Designing a nanobody against a Lactobacillus bacteriocin immunity protein

The surface this nanobody covers is almost entirely helical. It lies in the C-terminal half of the target, a bacteriocin immunity protein from Lactobacillus, and mixes aliphatic side chains with polar and charged ones. All the structures below are predictions, and every effect on binding is computed from them, with nothing measured.

Target sequence: MFFNKKENEAEEAFKKQLETVANDPAVKANAALSNLIEAAVKKVEKSESIRSIASNLDTQLRSNFAENELPKAVISLQLDLARYSAVGANGVVLK

Starting nanobody, 113 residues: QVQLQESGGGLVQAGGSLRLSCAASGNTRRIGVMGWYRQAPGKEREFVAAITRGGTTDYADSVKGRFTISRDNAKNTVYLQMNSLKPEDTAVYYCASGSGSYWGQGTQVTVSS

Co-folded model of the target and the binder:
């Protein structure tokens, strides 16, 4: 109840963040990476749990790529995903 | 599965330092980003610091410049060096694995004025 406004803000912010990462030139150059980020965008649009989306996307990134294969934008995203999976919507709107 | 064990908490005067450790055991190949979180009485758990397997770090604004996260991948251990401690840093500190949703039991840090 008290977090409904924060949850909407978190969904909007997370979607914008993922779209920004998806538009990064190094991400666009890698189809497998782009597909993972875009799939996460669609899950946010369906209002799936931020914890679940963050946990799943982080797992998929680590399963498919070594850290040295990832663009800096994605490494920064991985740090944020860990926070989101740990503390949920509050992790997106409060740092 | 993964087990996380924190240590190094205690009572310290303001301005002092502490170093927390988080030892991971079990299937540690599943561990990517590791983080420290804290919870003071009556407050929500908050982010403190995180580190990737490759050593890239991030910090909450409230601890930036005072706390340093590091990791030793060979020992599967993550550290939090806490300097210039303030009473506001008083909390239970938890180590967590991001994607695995594994949490330690927590270690108490109490900073007296």
């Amino acid at each position: 109840m008290f977090f409904n406004k924060k949850e909407n803000e978190a969904e909007e912010a997370f979607k914008k963040q993922l779209e920004t990462v998806a538009n990064d030139p190094a991400v666009k150059a890698n189809a497998a990476l782009s597909n993972l980020i875009e799939a996460a965008v669609k899950k946010v649009e369906k209002s799936e749990s931020i914890r679940s989306i963050a946990s799943n996307l982080d797992t998929q990134l680590r399963s498919n790529f070594a850290e040295n294969e990832l663009p800096k934008a994605v490494i920064s995203l991985q740090l944020d995903l860990a926070r989101y999976s740990a503390v949920g919507a509050n992790g997106v709107v409060l740092k | 599965q993964v087990q996380l064990q924190e240590s190094g908490g205690g009572l310290v005067q303001a301005g002092g330092s502490l170093r927390l450790s988080c030892a991971a055991s079990g299937n540690t190949r599943r561990i990517g980003v590791m983080g420290w979180y804290r919870q003071a009485p009556g407050k929500e758990r908050e982010f403190v610091a995180a580190i990737t397997r490759g050593g890239t770090t991030d910090y909450a604004d409230s601890v930036k410049g005072r706390f340093t996260i590091s990791r030793d991948n060979a020992k599967n251990t993550v550290y939090l060096q806490m300097n210039s401690l303030k009473p506001e840093d008083t909390a239970v500190y938890y180590c967590a694995s991001g994607s695995g949703s594994y949490w330690g039991q927590g270690t108490q840090v109490t900073v007296s004025s």

Residues are numbered sequentially along each chain, so the nanobody does not follow a standard antibody scheme. The nonpolar part of the target site includes I75, L79, A82, A86 and V87. Around it lie the basic R62, R83 and K95, the acidic D58, E67 and D80, and polar residues such as S55, Q78, S85 and N90. The binder meets this surface with its three CDR loops and part of its framework. Each round makes one substitution in the parent, meaning the best design so far, and is judged against that parent.

1. With G32K in place, the binder is predicted to bind the target far more loosely. G32, in CDR1, only grazes the target's R62, and the lysine variant yields no reliable model of the complex. Lysine puts a long, positive side chain near an arginine where there was no side chain before, so crowding, repulsion or a change in loop shape could each be responsible. The starting design remains the parent.

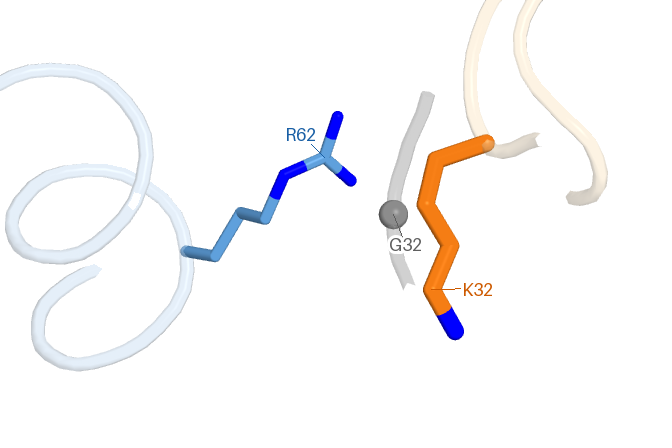
G32K near the target's R62, with the old side chain in gray, the new one in orange and target residues in blue. Dashes in these pictures mark polar contacts in a single prediction; only those that persist from model to model count as bonds in the text.

2. The A50Y variant's affinity for the target is estimated to be far lower than the parent's. A50, in CDR2, makes marginal contact with the target's L79, and with tyrosine there the prediction cannot place the binder with confidence. A light contact does not always mean spare room, and the gap is probably too narrow for an aromatic ring. Alanine stays.

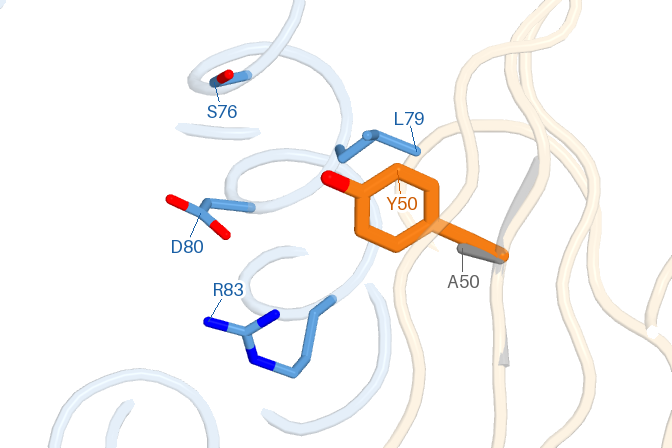
The A50Y variant laid onto the parent's pose, with the target's S76, L79, D80 and R83.

3. Introducing T56D into the binder lowers its predicted affinity. T56, in CDR2, rests against the target's I75 and L79, whereas aspartate only brushes K72 and L79. Elsewhere, the binder's T52 loses its hydrogen bond to target E67 and the binder's D58 loses its salt bridge to target K95, although the binder's R53 gains contact with E67. Threonine's methyl group suits a nonpolar patch, while a carboxylate prefers water, which likely explains the loss. The substitution is dropped.

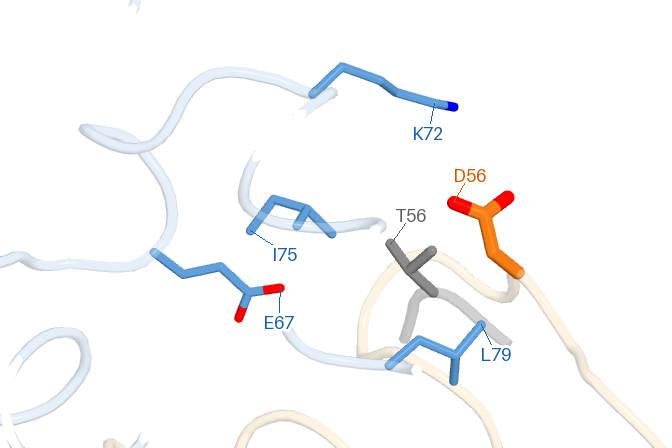
T56D with the target's E67, K72, I75 and L79.

4. Once D58V is made, the modelled binder holds the target much more loosely. The binder's D58, in CDR2, lies against target L79 and forms salt bridges with R83 and K95, despite the like charge of target D80 nearby. The valine variant has no dependable bound pose. Valine might seem a good neighbor for leucine, but it cannot pair with the basic residues, and that pairing appears to outweigh any repulsion from D80. The parent is unchanged.

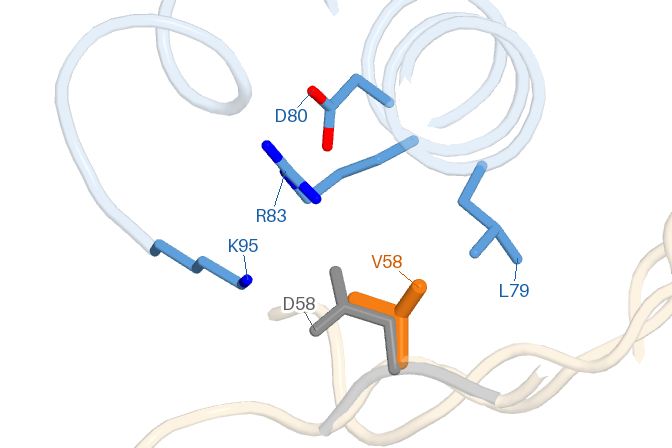
The D58V variant laid onto the parent's pose, with the target's L79, D80, R83 and K95.

5. The G32E variant's affinity is estimated to fall far below the parent's. Glutamate could in principle turn glycine's slight contact with target R62 into a salt bridge, yet no convincing complex emerges. Since both charges fare badly at this position, the likelier problem is the side chain itself, through its bulk or its effect on the backbone. Glycine is retained.

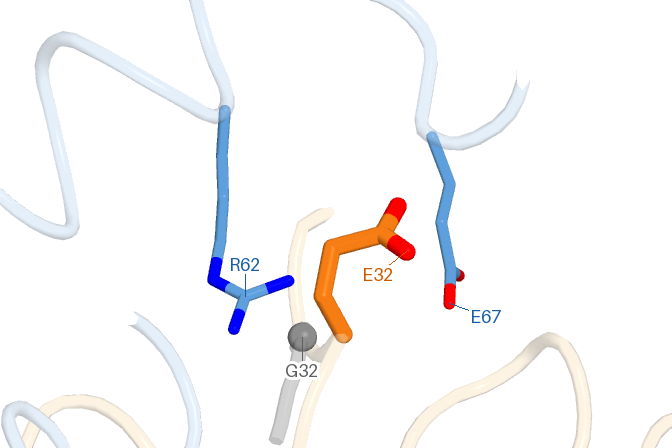
G32E with the target's R62 and E67.

6. Introducing R30S raises the binder's predicted affinity. R30, in CDR1, hydrogen-bonds to the target's R62 through the backbone, and serine keeps that bond, so the contacts alone do not explain the gain. One plausible reading is that the arginine side chain adds little while bringing positive charge toward another arginine. The R30S variant becomes the parent.

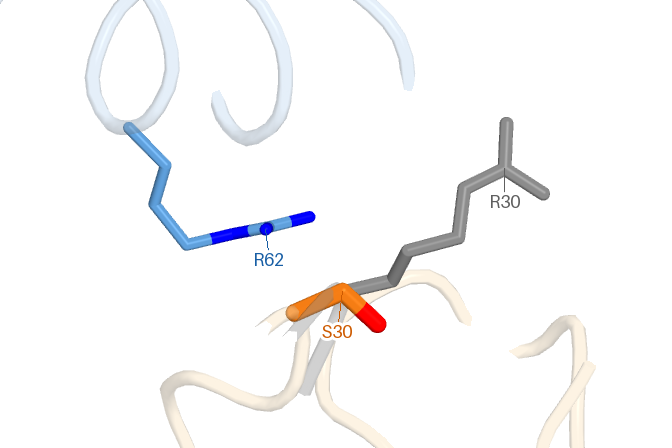
R30S beside the target's R62.

7. With S99H, the binder is expected to bind far more loosely. In the parent, S99 of CDR3 makes a backbone hydrogen bond to the target's S55, but the histidine variant cannot be docked with confidence. A backbone bond requires the loop to come close to the target, and an imidazole ring may prevent that approach. Serine stays.

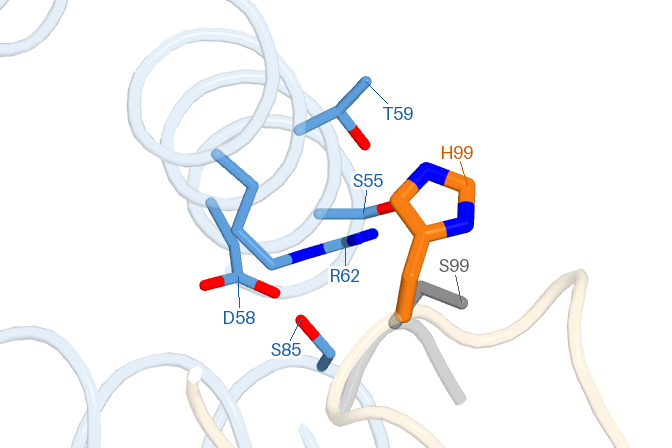
S99H with the target's S55, D58, T59, R62 and S85.

8. The V33I variant's affinity is computed to be lower than the parent's. V33, in CDR1, nestles against the target's Q78 and A82. Isoleucine keeps these contacts and also reaches L79, so it touches more of the target and still fares worse. The site is probably filled already, and the extra carbon may disturb the fit around it. Valine is kept.

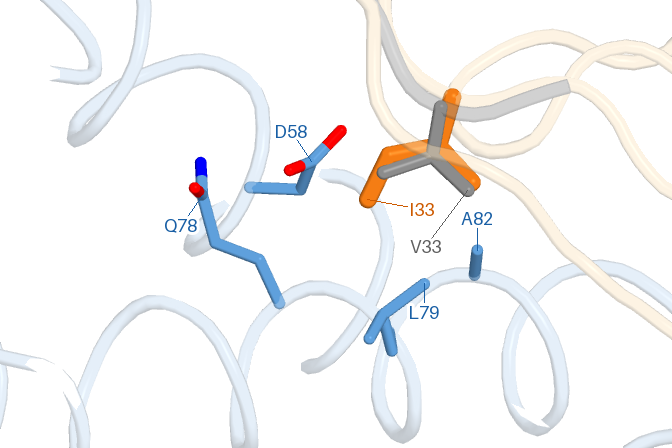
V33I with the target's D58, Q78, L79 and A82.

9. Introducing S30T leaves the predicted affinity about where it was. Threonine at this CDR1 position makes the same backbone hydrogen bond to target R62 as serine does. Both residues are small and neutral, which fits the idea that the earlier gain came from shedding arginine's length or charge. With nothing gained, the parent keeps S30.

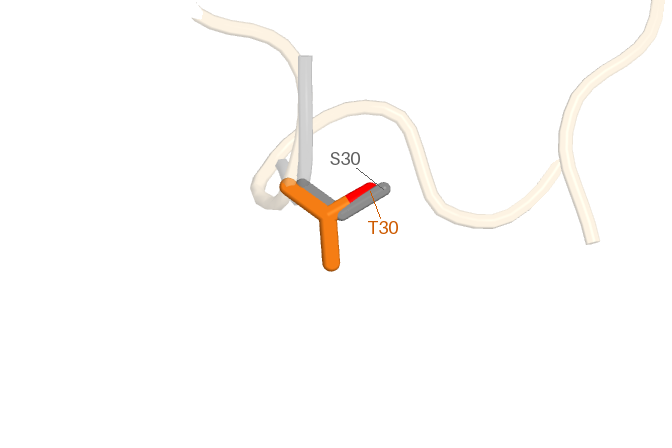
S30T, with no target residue close enough to be drawn.

10. Once D58S is made, the binder is predicted to bind more loosely. Serine keeps the contact with target L79 and removes the like charge near D80, but it gives up the salt bridges to R83 and K95. The penalty is milder than with valine, perhaps because a small polar group is easier to accommodate among charged neighbors. Both results point to the carboxylate as the useful feature, and the binder keeps D58.

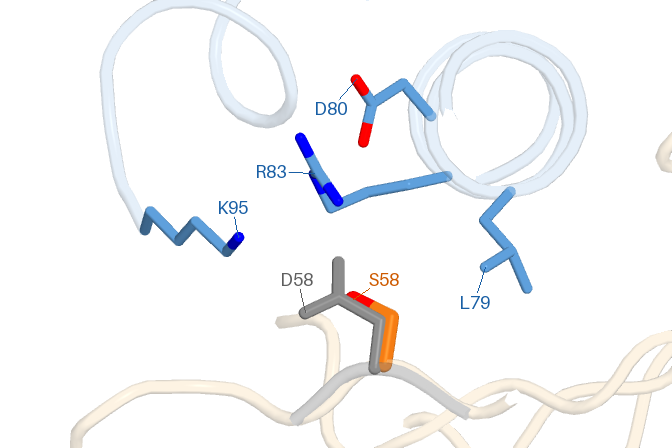
D58S with the target's L79, D80, R83 and K95.

11. The T57I variant's affinity is estimated to be far below that of the parent. Threonine and isoleucine at this CDR2 position both make only glancing contact with the target's L79, so the contacts do not account for the drop. An indirect effect on the neighboring binder residues T56 and D58 is conceivable, but unproven. The substitution is discarded.

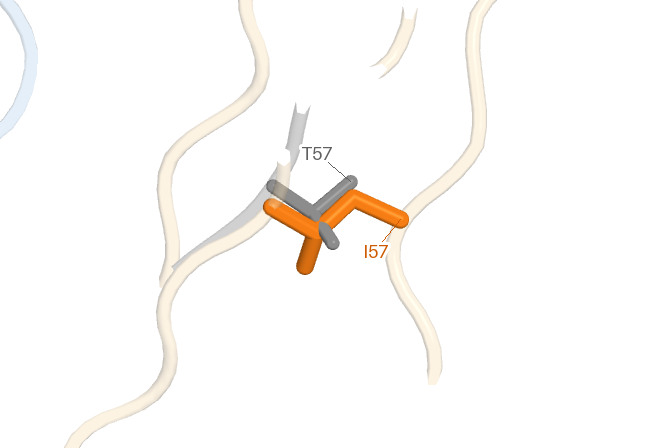
T57I, with no target residue near enough to be shown.

12. Introducing S99W sharply lowers the predicted affinity. In place of the parent's complex, with its backbone hydrogen bond from S99 to target S55, the prediction finds no trustworthy arrangement. Tryptophan is larger still than histidine, and the two results together suggest that this part of CDR3 has no room for a ring. S99 remains.

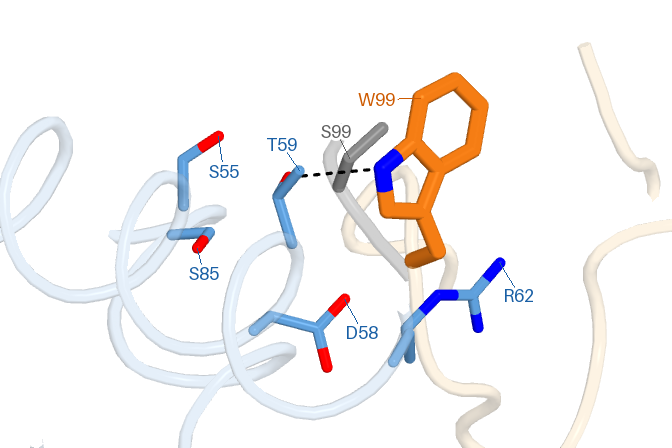
S99W with the target's S55, D58, T59, R62 and S85.

13. With G32L in place, modelled binding is much looser. Leucine replaces the glycine that skims target R62, and again the binder has no well-defined pose. Positive, negative and nonpolar side chains all give the same result here. CDR1 probably needs either the empty space at this position or a backbone conformation that glycine adopts easily, so G32 stays.

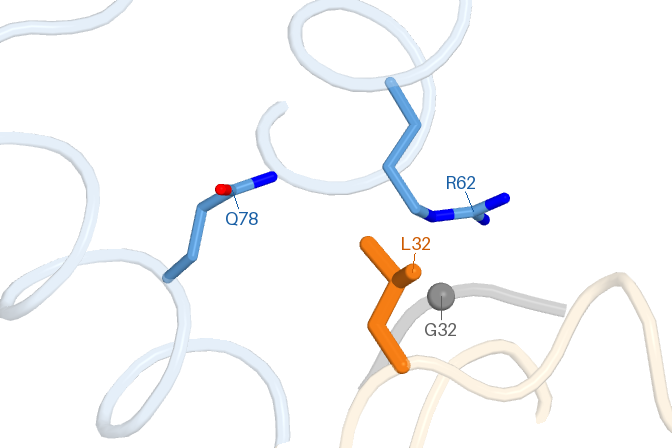
G32L with the target's R62 and Q78.

14. The S101N variant's affinity is estimated to be higher than the parent's. S101, in CDR3, has no consistent contact with the target, whereas asparagine just reaches the target's S85. A slightly longer polar side chain is a reasonable match for a serine at the rim of the site, though so light a touch explains the gain only weakly. S101N joins R30S in the new parent.

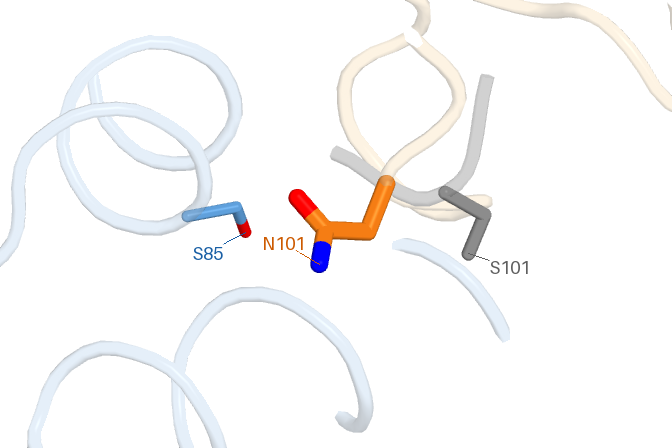
S101N beside the target's S85.

15. Introducing I31L raises the predicted affinity. Isoleucine and leucine at this CDR1 position each only graze target R62, and the differences appear elsewhere. Compared with the parent, the variant gains backbone hydrogen bonds from binder R53 to target E67, from binder G98 to target S85, and from binder S99 to the target's D58. Leucine is the same size as isoleucine but branches farther from the backbone, which may let the loops settle better against the helices. I31L is carried forward.

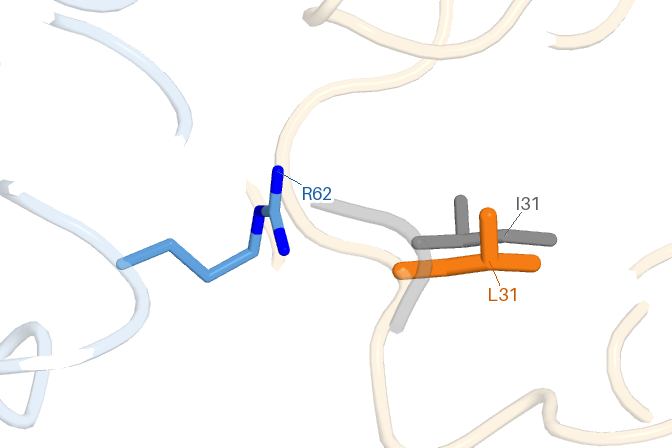
I31L beside the target's R62.

16. Once T52V is made, the binder is expected to bind about as before. T52, in CDR2, hydrogen-bonds to the target's E67 and leans on L79. Valine has a similar shape without the hydroxyl, so it loses the hydrogen bond but lies against E67, I75 and L79. The added packing seems to offset the lost polar contact, and the parent keeps threonine.

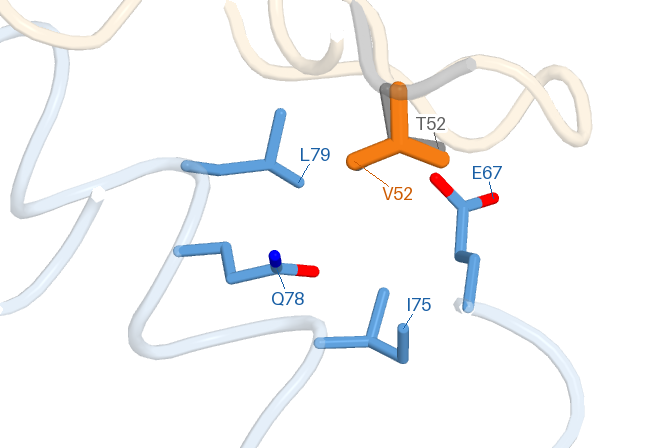
T52V with the target's E67, I75, Q78 and L79.

The best design overall carries R30S, I31L and S101N. It is predicted to bind far better than the starting nanobody, and its interface is modelled with confidence.

Final sequence: QVQLQESGGGLVQAGGSLRLSCAASGNTRSLGVMGWYRQAPGKEREFVAAITRGGTTDYADSVKGRFTISRDNAKNTVYLQMNSLKPEDTAVYYCASGSGNYWGQGTQVTVSS

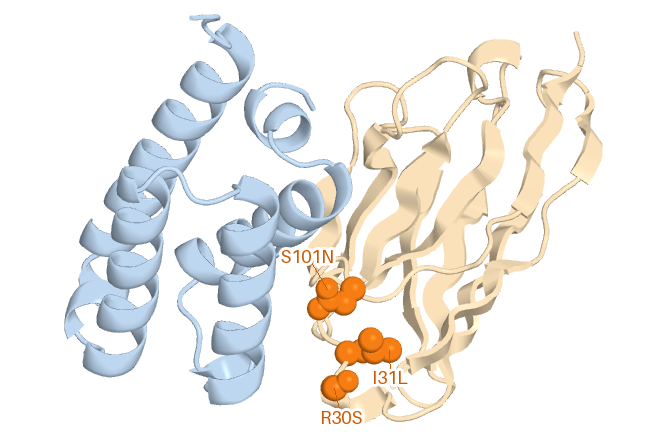
The whole final complex, with the target in pale blue, the binder in pale orange and the side chains that differ from the start as orange spheres.

For this target, the predictions favor a close fit of modest side chains against the helices. On the binder, valine at 33 suits target Q78 and A82, threonine at 56 suits I75, and either threonine or valine at 52 suits the surface around E67 and L79. The binder's position 58 is best left as aspartate, paired with target R83 and K95. The framework completes the interface, though no round tests it: binder Y37 covers target A86 and V87 and hydrogen-bonds to the backbone of A82, F47 lies against R83, W103 against A86, and E44 hydrogen-bonds to N90.

Much of the remaining contact runs through backbone hydrogen bonds, from binder S30 to target R62, from R53 and G54 to E67, from G98 to S85, and from S99 to the target's S55 and D58. In the binder's loops, the predictions favor a small neutral residue at 30, leucine at 31, glycine at 32, alanine at 50, threonine at 57, serine at 99 and asparagine at 101. They disfavor added bulk at 32, 33, 50 and 99, isoleucine at 57, a negative charge at 56, and loss of the negative charge at 58.